User: The target is a DNA-binding protein from Enterobacterales, possibly a single domain of it.

Target sequence: MAQGSTRSKVELFRKVFITHARQAGGSFVTVADRARIARHFLDYLKDNGIKLRQMDSLKVKYIEHYIAERKANNISHRTLQNEMSMLRAILAQAGKHKLADPDNARLSNRALGIADTSR

Starting nanobody: QVQLVESGGGLVQAGGSLRLSCAASGSIFKIFAAGWYRQAPGKQREVVATSLDEDDNNYADSVKGRFTISRDNDKNTVDLQMNNLKPEDTADYYCRAIFQLSPYDFKEYWGQGTQVTVSS

Co-folded model of the target and the binder:
């Protein structure tokens, strides 16, 4: 039996993450948009050398850093709210209910600094 | 105005070592995350090493065990120690840093690059 490599396990994680994005329900347009956002997050992981092999390895800090990087690239709060909504749907589909909770202590829109406020 | 300035590139024989350094100039905010990237002619830019925080360093498989990223938040520097260099490490190396301007605001900067050439 050939031994699995770090690269092959990372590619399996990417496929599983996309599968959760496609299976989290909604209209065709919603599913397509969620899959696009899932690929964008997976590209963030790849572009930062973050190699996840399974869903349990996905940590709060990676989502926090993703949002920080998006803000550094001038992505609007409204766009980031939509991206977080889609990511929460993926996480819920994957059984990661604490991470998916909109009121999560570190991943809520307020905690991430992307909530709509008067200032 | 913040600028990232890379140094330490050059020509080295296979098996040799180089240390790349990236320094942020000017009065700046805290480094949030940083990394080194490389681009060989005709190829896409790829991640070499990143420091998401002082305790979270990530490496491309091709350099793991040979390269070490380190940063000094007090000096706003990010270094890449490159050991056991191979000809396939030949590329332009770019420093990238994300600075935290406030608890919720961030800004990204890239250096202009430094050339590393590894001869066989």
């Amino acid at each position: 039996m050939a031994q699995g490599s770090t690269r092959s396990k990372v590619e399996l994680f990417r496929k599983v993450f996309i599968t959760h994005a496609r299976q989290a329900g909604g209209s065709f347009v919603t599913v397509a948009d969620r899959a696009r956002i899932a690929r964008h997050f997976l590209d963030y992981l790849k572009d930062n050398g973050i190699k996840l092999r399974q869903m349990d390895s996905l940590k709060v800090k990676y989502i926090e850093h993703y949002i920080a990087e998006r803000k550094a690239n001038n992505i609007s709060h409204r766009t980031l709210q939509n991206e977080m909504s889609m990511l929460r749907a993926i996480l819920a589909q994957a059984g990661k209910h604490k991470l998916a909770d909109p009121d999560n202590a570190r991943l809520s829109n307020r905690a991430l600094g992307i909530a709509d406020t008067s200032r | 105005q913040v600028q990232l300035v890379e140094s330490g590139g050059g020509l080295v024989q296979a098996g040799g070592s180089l240390r790349l350094s990236c320094a942020a100039s000017g009065s700046i905010f805290k480094i949030f995350a940083a990394g080194w990237y490389r681009q060989a002619p005709g190829k896409q830019r790829e991640v070499v090493a990143t420091s998401l925080d002082e305790d979270d360093n990530n490496y491309a498989d091709s350099v793991k065990g040979r390269f070490t990223i380190s940063r000094d938040n007090d000096k706003n520097t990010v270094d890449l120690q490159m050991n056991n260099l191979k000809p396939e490490d030949t590329a332009d190396y770019y420093c990238r840093a994300i600075f935290q301007l406030s608890p919720y605001d961030f800004k990204e900067y890239w250096g202009q690059g430094t050339q590393v050439t590894v001869s066989s």

Reply: All structures and binding outcomes here are computed, and none has been checked by experiment.

User: Numbering each chain sequentially, take L52D+D53L in the nanobody's CDR2. Keep or toss?

Reply: Toss; predicted binding is far worse than for the starting design, our reference. L52 nestles against the target's I50, Y62 and H65, while D53 forms a salt bridge with target K61. In the mutant, D52 takes over the bridge and L53 finds no steady partner. The charge pairing survives, so losing the hydrophobic contact is the likelier cause.

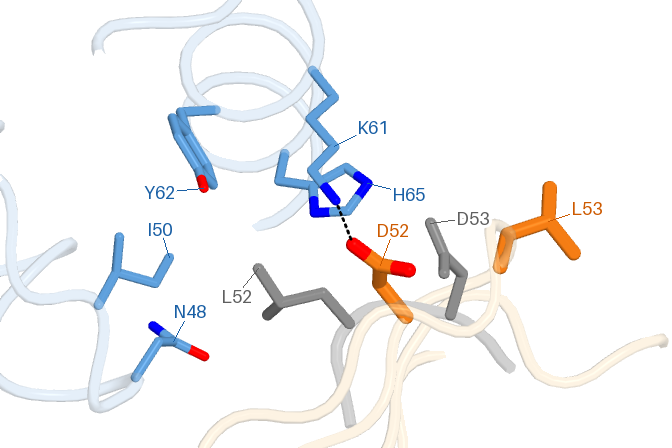
L52D+D53L near target I50, K61, Y62 and H65, with old side chains gray, new ones orange and target residues blue. These views use one predicted model apiece and draw its polar contacts as dashes; the text counts only contacts that most of the models share.

User: Does R96Y+Y104L, in CDR3, reduce affinity?

Reply: Yes, predicted affinity falls sharply. In the reference, R96 pairs with the target's E69, and Y104 lies against target G113 while its backbone hydrogen-bonds to K71. The mutant cannot be placed reliably on the target, so either the lost charge or the lost ring at 104 could be responsible.

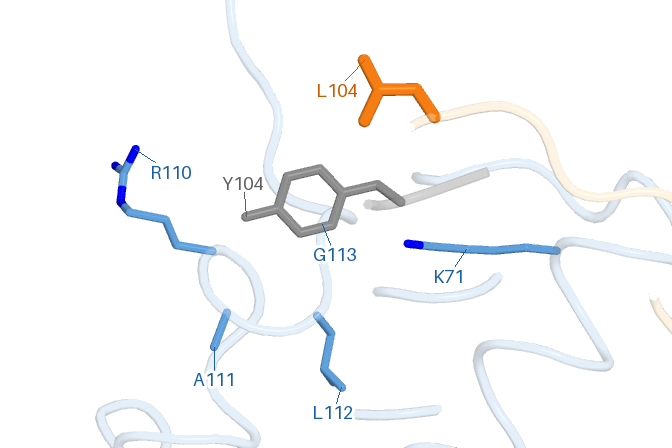
Y104L laid onto the reference pose, near target K71, L112 and G113.

User: Is the Y104E+F106M version a better binder than the reference?

Reply: No, it is predicted to be poorer. M106 covers the same target residues as F106, namely A68, K71 and A72. E104 still touches target G113 but loses the backbone hydrogen bond to K71. Flexible side chains may hold this loop less firmly than aromatic rings do.

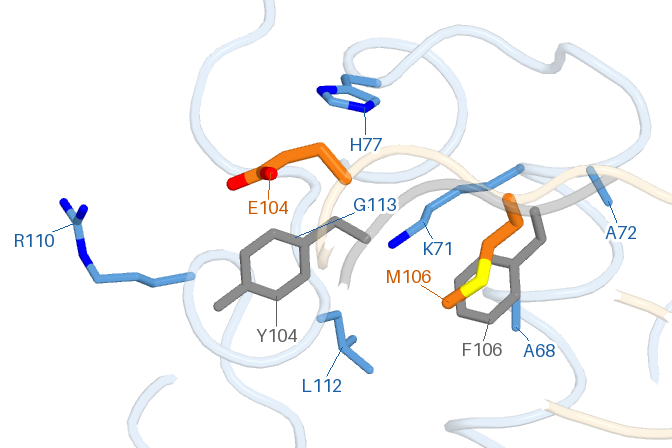
Y104E+F106M beside target A68, K71, A72 and G113.

User: Is L52I+D56L better, worse or the same?

Reply: Much worse in the prediction, with no dependable binding arrangement. D56L removes a salt bridge to target K61. L52I stays hydrophobic but branches closer to the backbone, which might fit less well against target I50, Y62 and H65. The two effects cannot be separated.

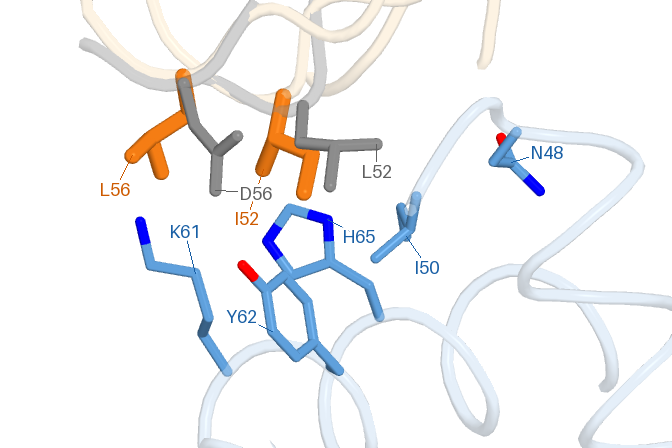
L52I+D56L laid onto the reference pose, near target I50, K61, Y62 and H65.

User: D56S+N58D: keep or toss?

Reply: Toss; modelled binding worsens. S56 offers target K61 a hydrogen bond in place of a salt bridge, and the binder's D53 loses its bridge to that lysine too. D58 rests on target G49 and I50 as N58 does. Weaker charge pairing with K61 is a plausible cause, though the new acid at 58 may contribute.

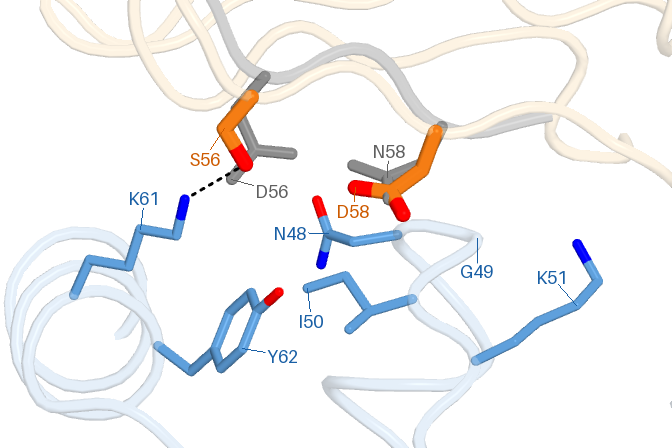
D56S+N58D beside target G49, I50 and K61.

User: Does Y104S+F106W lower affinity?

Reply: Yes, the predicted drop is large. The small S104 has no lasting contact, giving up Y104's hold on target K71 and G113. W106 keeps target K71 and A72 but loses A68, so the larger ring apparently does not compensate.

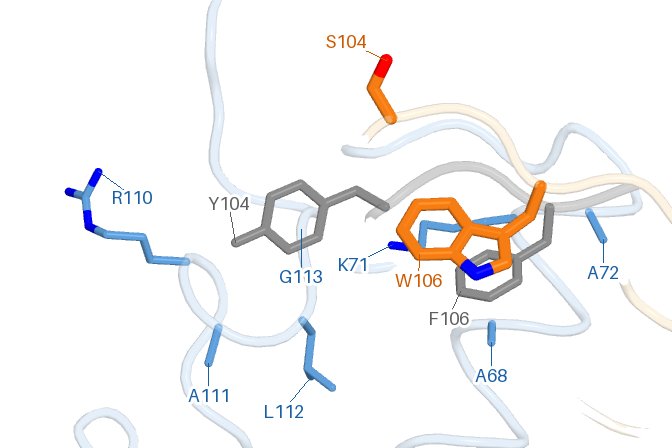
Y104S+F106W beside target A68, K71, A72 and G113.

User: Does N58T+I98L make a better binder?

Reply: No, a far poorer one is predicted. T58 gains a hydrogen bond to the backbone of target N48 and keeps G49, but no longer reaches I50. L98 touches target A68 as well as E69, which I98 already contacts. Losing I50 may matter, but the contacts do not explain so large a decline.

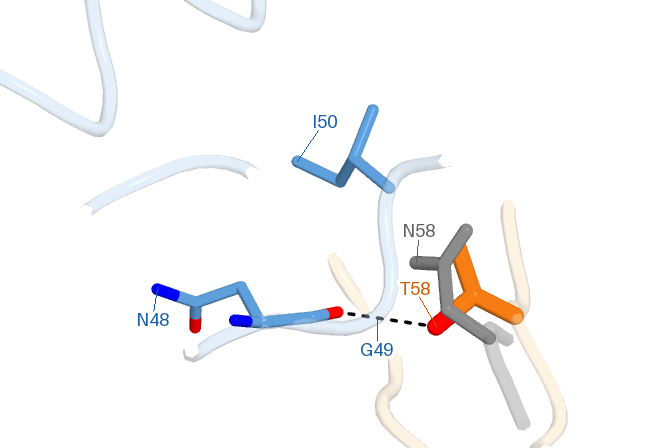
N58T beside target N48, G49 and I50.

User: How does F32Y+N58H compare: better, worse or the same?

Reply: Better, by prediction, so it becomes the reference. Y32, in CDR1, sits against target H65 and A68 just as F32 does, and H58 keeps N58's contacts with G49 and I50. The histidine ring may cover that target loop more fully, but neither replacement can be credited alone. The binder's L52 gains a backbone hydrogen bond to target H65, which also appears with Y104E+F106M and N58T+I98L and so is a weak explanation.

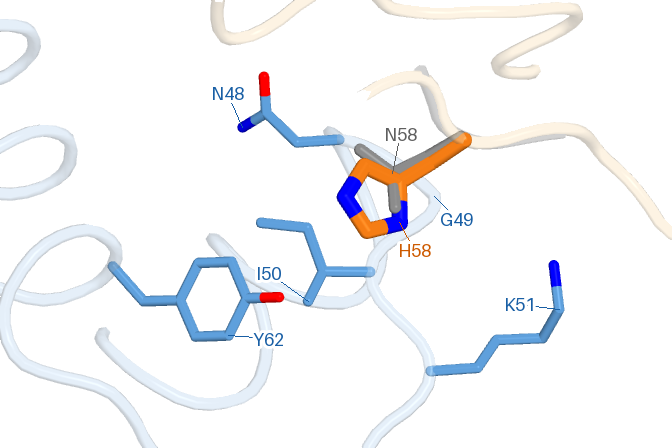
N58H beside target G49, I50 and Y62.

User: On that reference, is Y32T+L52D a keep or a toss?

Reply: Toss; computed binding is far worse, and the mutant has no trustworthy placement. Y32 and L52 both lean on target H65, with Y32 extending to A68 and L52 to I50 and Y62. A small threonine and a charged aspartate probably leave this patch poorly covered.

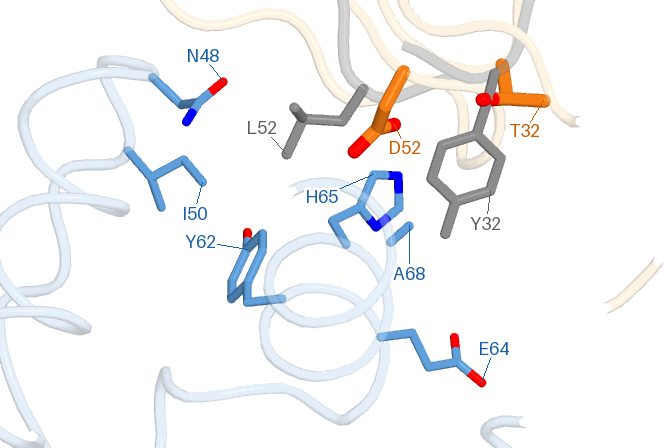
Y32T+L52D laid onto the reference pose, near target I50, Y62, H65 and A68.

User: Does H58Y+E108V reduce affinity?

Reply: No, predicted affinity is about unchanged, and the reference stays. Y58 retains the contacts with target G49 and I50 and adds a hydrogen bond to Y62. V108 removes a negative charge near target E69 and touches A72. Both look helpful, but the binder's D61 loses some contact with target K51, and no net gain emerges.

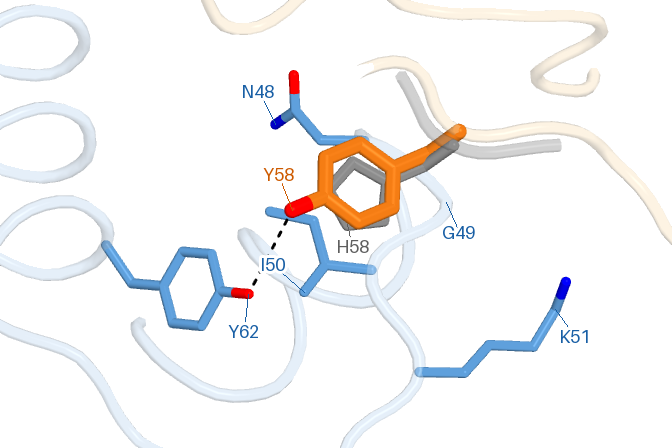
H58Y beside target G49, I50, K51 and Y62.

User: Is H58D+R96Q a better binder than the reference?

Reply: No, it is predicted to be much poorer, with no reliable docked structure. R96 hydrogen-bonds to target N48 and forms a salt bridge with E69, which neutral glutamine cannot do. D58 puts a charge where a ring meets target G49 and I50. Either could hurt, and each position has already changed in a losing mutant.

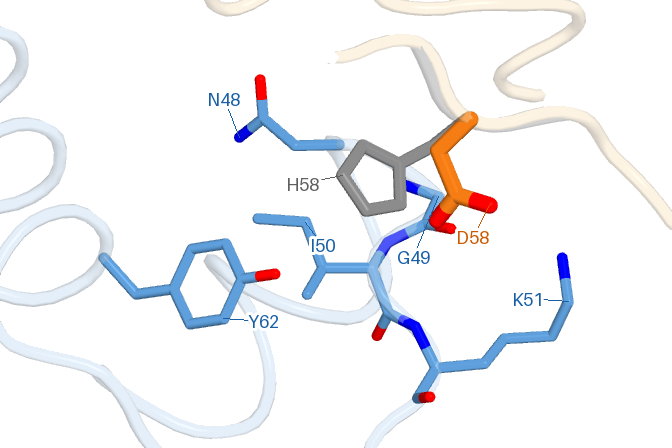
H58D laid onto the reference pose, near target G49, I50 and Y62.

User: Is A33S+Y104F better, worse or the same?

Reply: Better in the prediction, and it is the new reference, carrying Y32 and H58 along. A33 only grazes target H65, and S33 makes no steady contact. F104 matches Y104, lying against target L112 and G113 with its backbone bonded to K71. The hydroxyl therefore seems dispensable, but the contacts do not reveal why the pair improves.

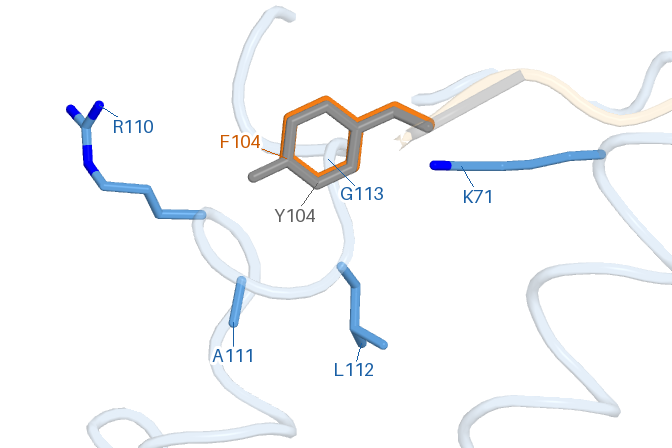
Y104F beside target K71, L112 and G113.

User: Y32D+L52R: keep or toss?

Reply: Toss; predicted binding worsens greatly, and no convincing complex emerges. The replacements put charges where Y32 and L52 cover target I50, Y62, H65 and A68. Burying a charge is costly, which probably counts against both, and R52 might also be repelled by target K61.

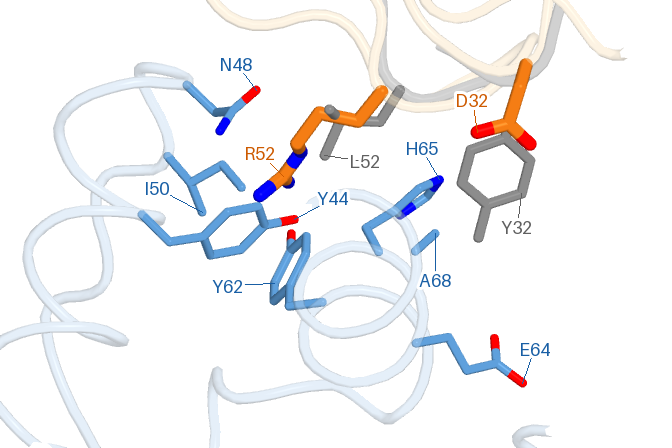
Y32D+L52R laid onto the reference pose, near target I50, Y62, H65 and A68.

User: Does T50L+D56N weaken binding?

Reply: Yes, severely in the model, which leaves the mutant's position uncertain. T50 touches target N48 and hydrogen-bonds to its backbone, whereas leucine is bulkier and lacks a hydroxyl. N56 keeps aspartate's shape but lacks the charge that pairs with target K61. Either loss could matter.

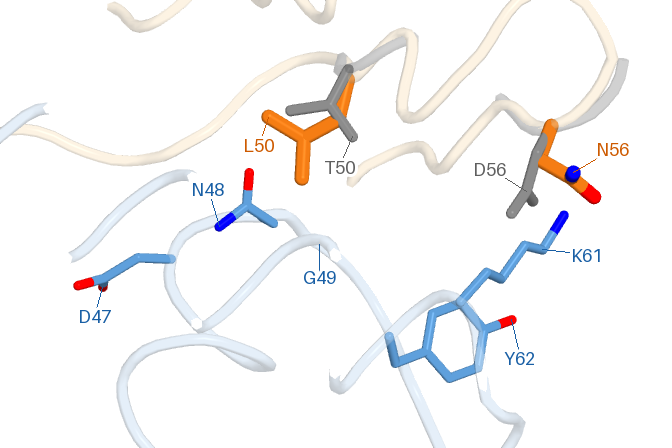
T50L+D56N laid onto the reference pose, near target N48 and K61.

User: Is the Y32R+R96Y version a better binder?

Reply: No, it is expected to bind far more poorly. R32 merely brushes target E64 and H65, where Y32 sits firmly on H65 and A68. Y96 hardly reaches target E69, so that salt bridge is gone, as is the one from binder D53 to target K61. An arginine at 32 does not appear to make up for the one removed at 96.

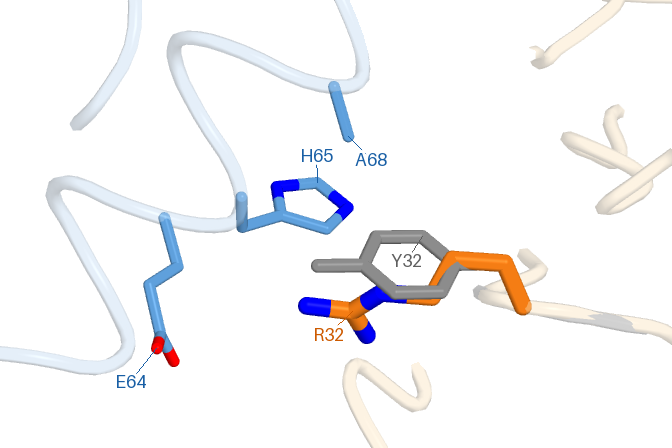
Y32R beside target E64, H65 and A68.

User: And T50V+D56I: better, worse or the same?

Reply: Worse, as predicted here. V50 still touches target N48 but cannot hydrogen-bond to its backbone. I56 rests against target K61 without a salt bridge, and binder D53 loses its bridge as well. New hydrogen bonds, from binder Y32 to target K61 and binder H58 to target Y62, seem insufficient to offset this.

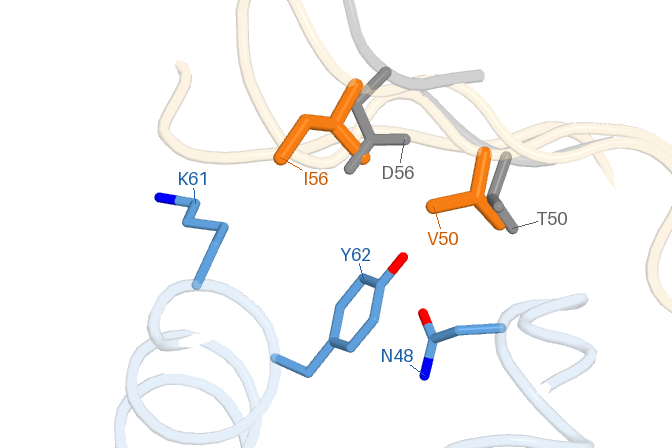
T50V+D56I beside target N48, K61 and Y62.

User: Which design is best overall?

Reply: The reference carrying F32Y+A33S+N58H+Y104F. Its predicted binding is far better than the starting design's, and its interface is modelled with confidence.

Final sequence: QVQLVESGGGLVQAGGSLRLSCAASGSIFKIYSAGWYRQAPGKQREVVATSLDEDDNHYADSVKGRFTISRDNDKNTVDLQMNNLKPEDTADYYCRAIFQLSPFDFKEYWGQGTQVTVSS

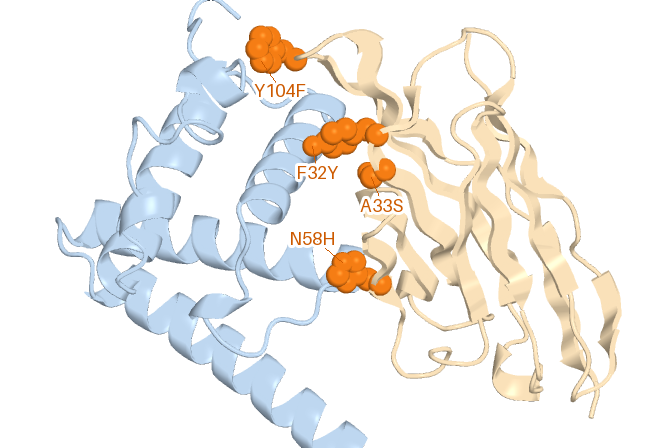
The final complex, with the target pale blue, the binder pale orange and the side chains that differ from the start as orange spheres.

User: What does this target want from a binder?

Reply: The predictions favor uncharged, well-fitting side chains on the target's helical surface, with complementary charges around them. Every mutant changes a pair of residues, so preferences at single positions are inferences.

For coverage, they favor phenylalanine or tyrosine at binder position 32, over target H65 and A68, and leucine at 52, against I50, Y62 and H65. Histidine at 58 suits target G49 and I50, and tyrosine appears tolerable. In CDR3, they favor an aromatic ring at 104, by target L112 and G113, and phenylalanine at 106, on A68, K71 and A72.

For polar contacts, they favor binder D53 and D56 facing target K61, R96 facing E69, and T50 bonding to the backbone of N48. The binder's Y37, V47, Y59 and D61 also hold the target's D47 to K51 stretch, though no mutant tests them.

The predictions argue against charges at binder positions 32, 52 and 58, non-aromatic residues at 104, and removing the hydroxyl at 50 or the charge at 56 or 96. The gains come from modest replacements that preserve the main contacts, and an extra hydrogen bond alone does not reliably signal better predicted binding.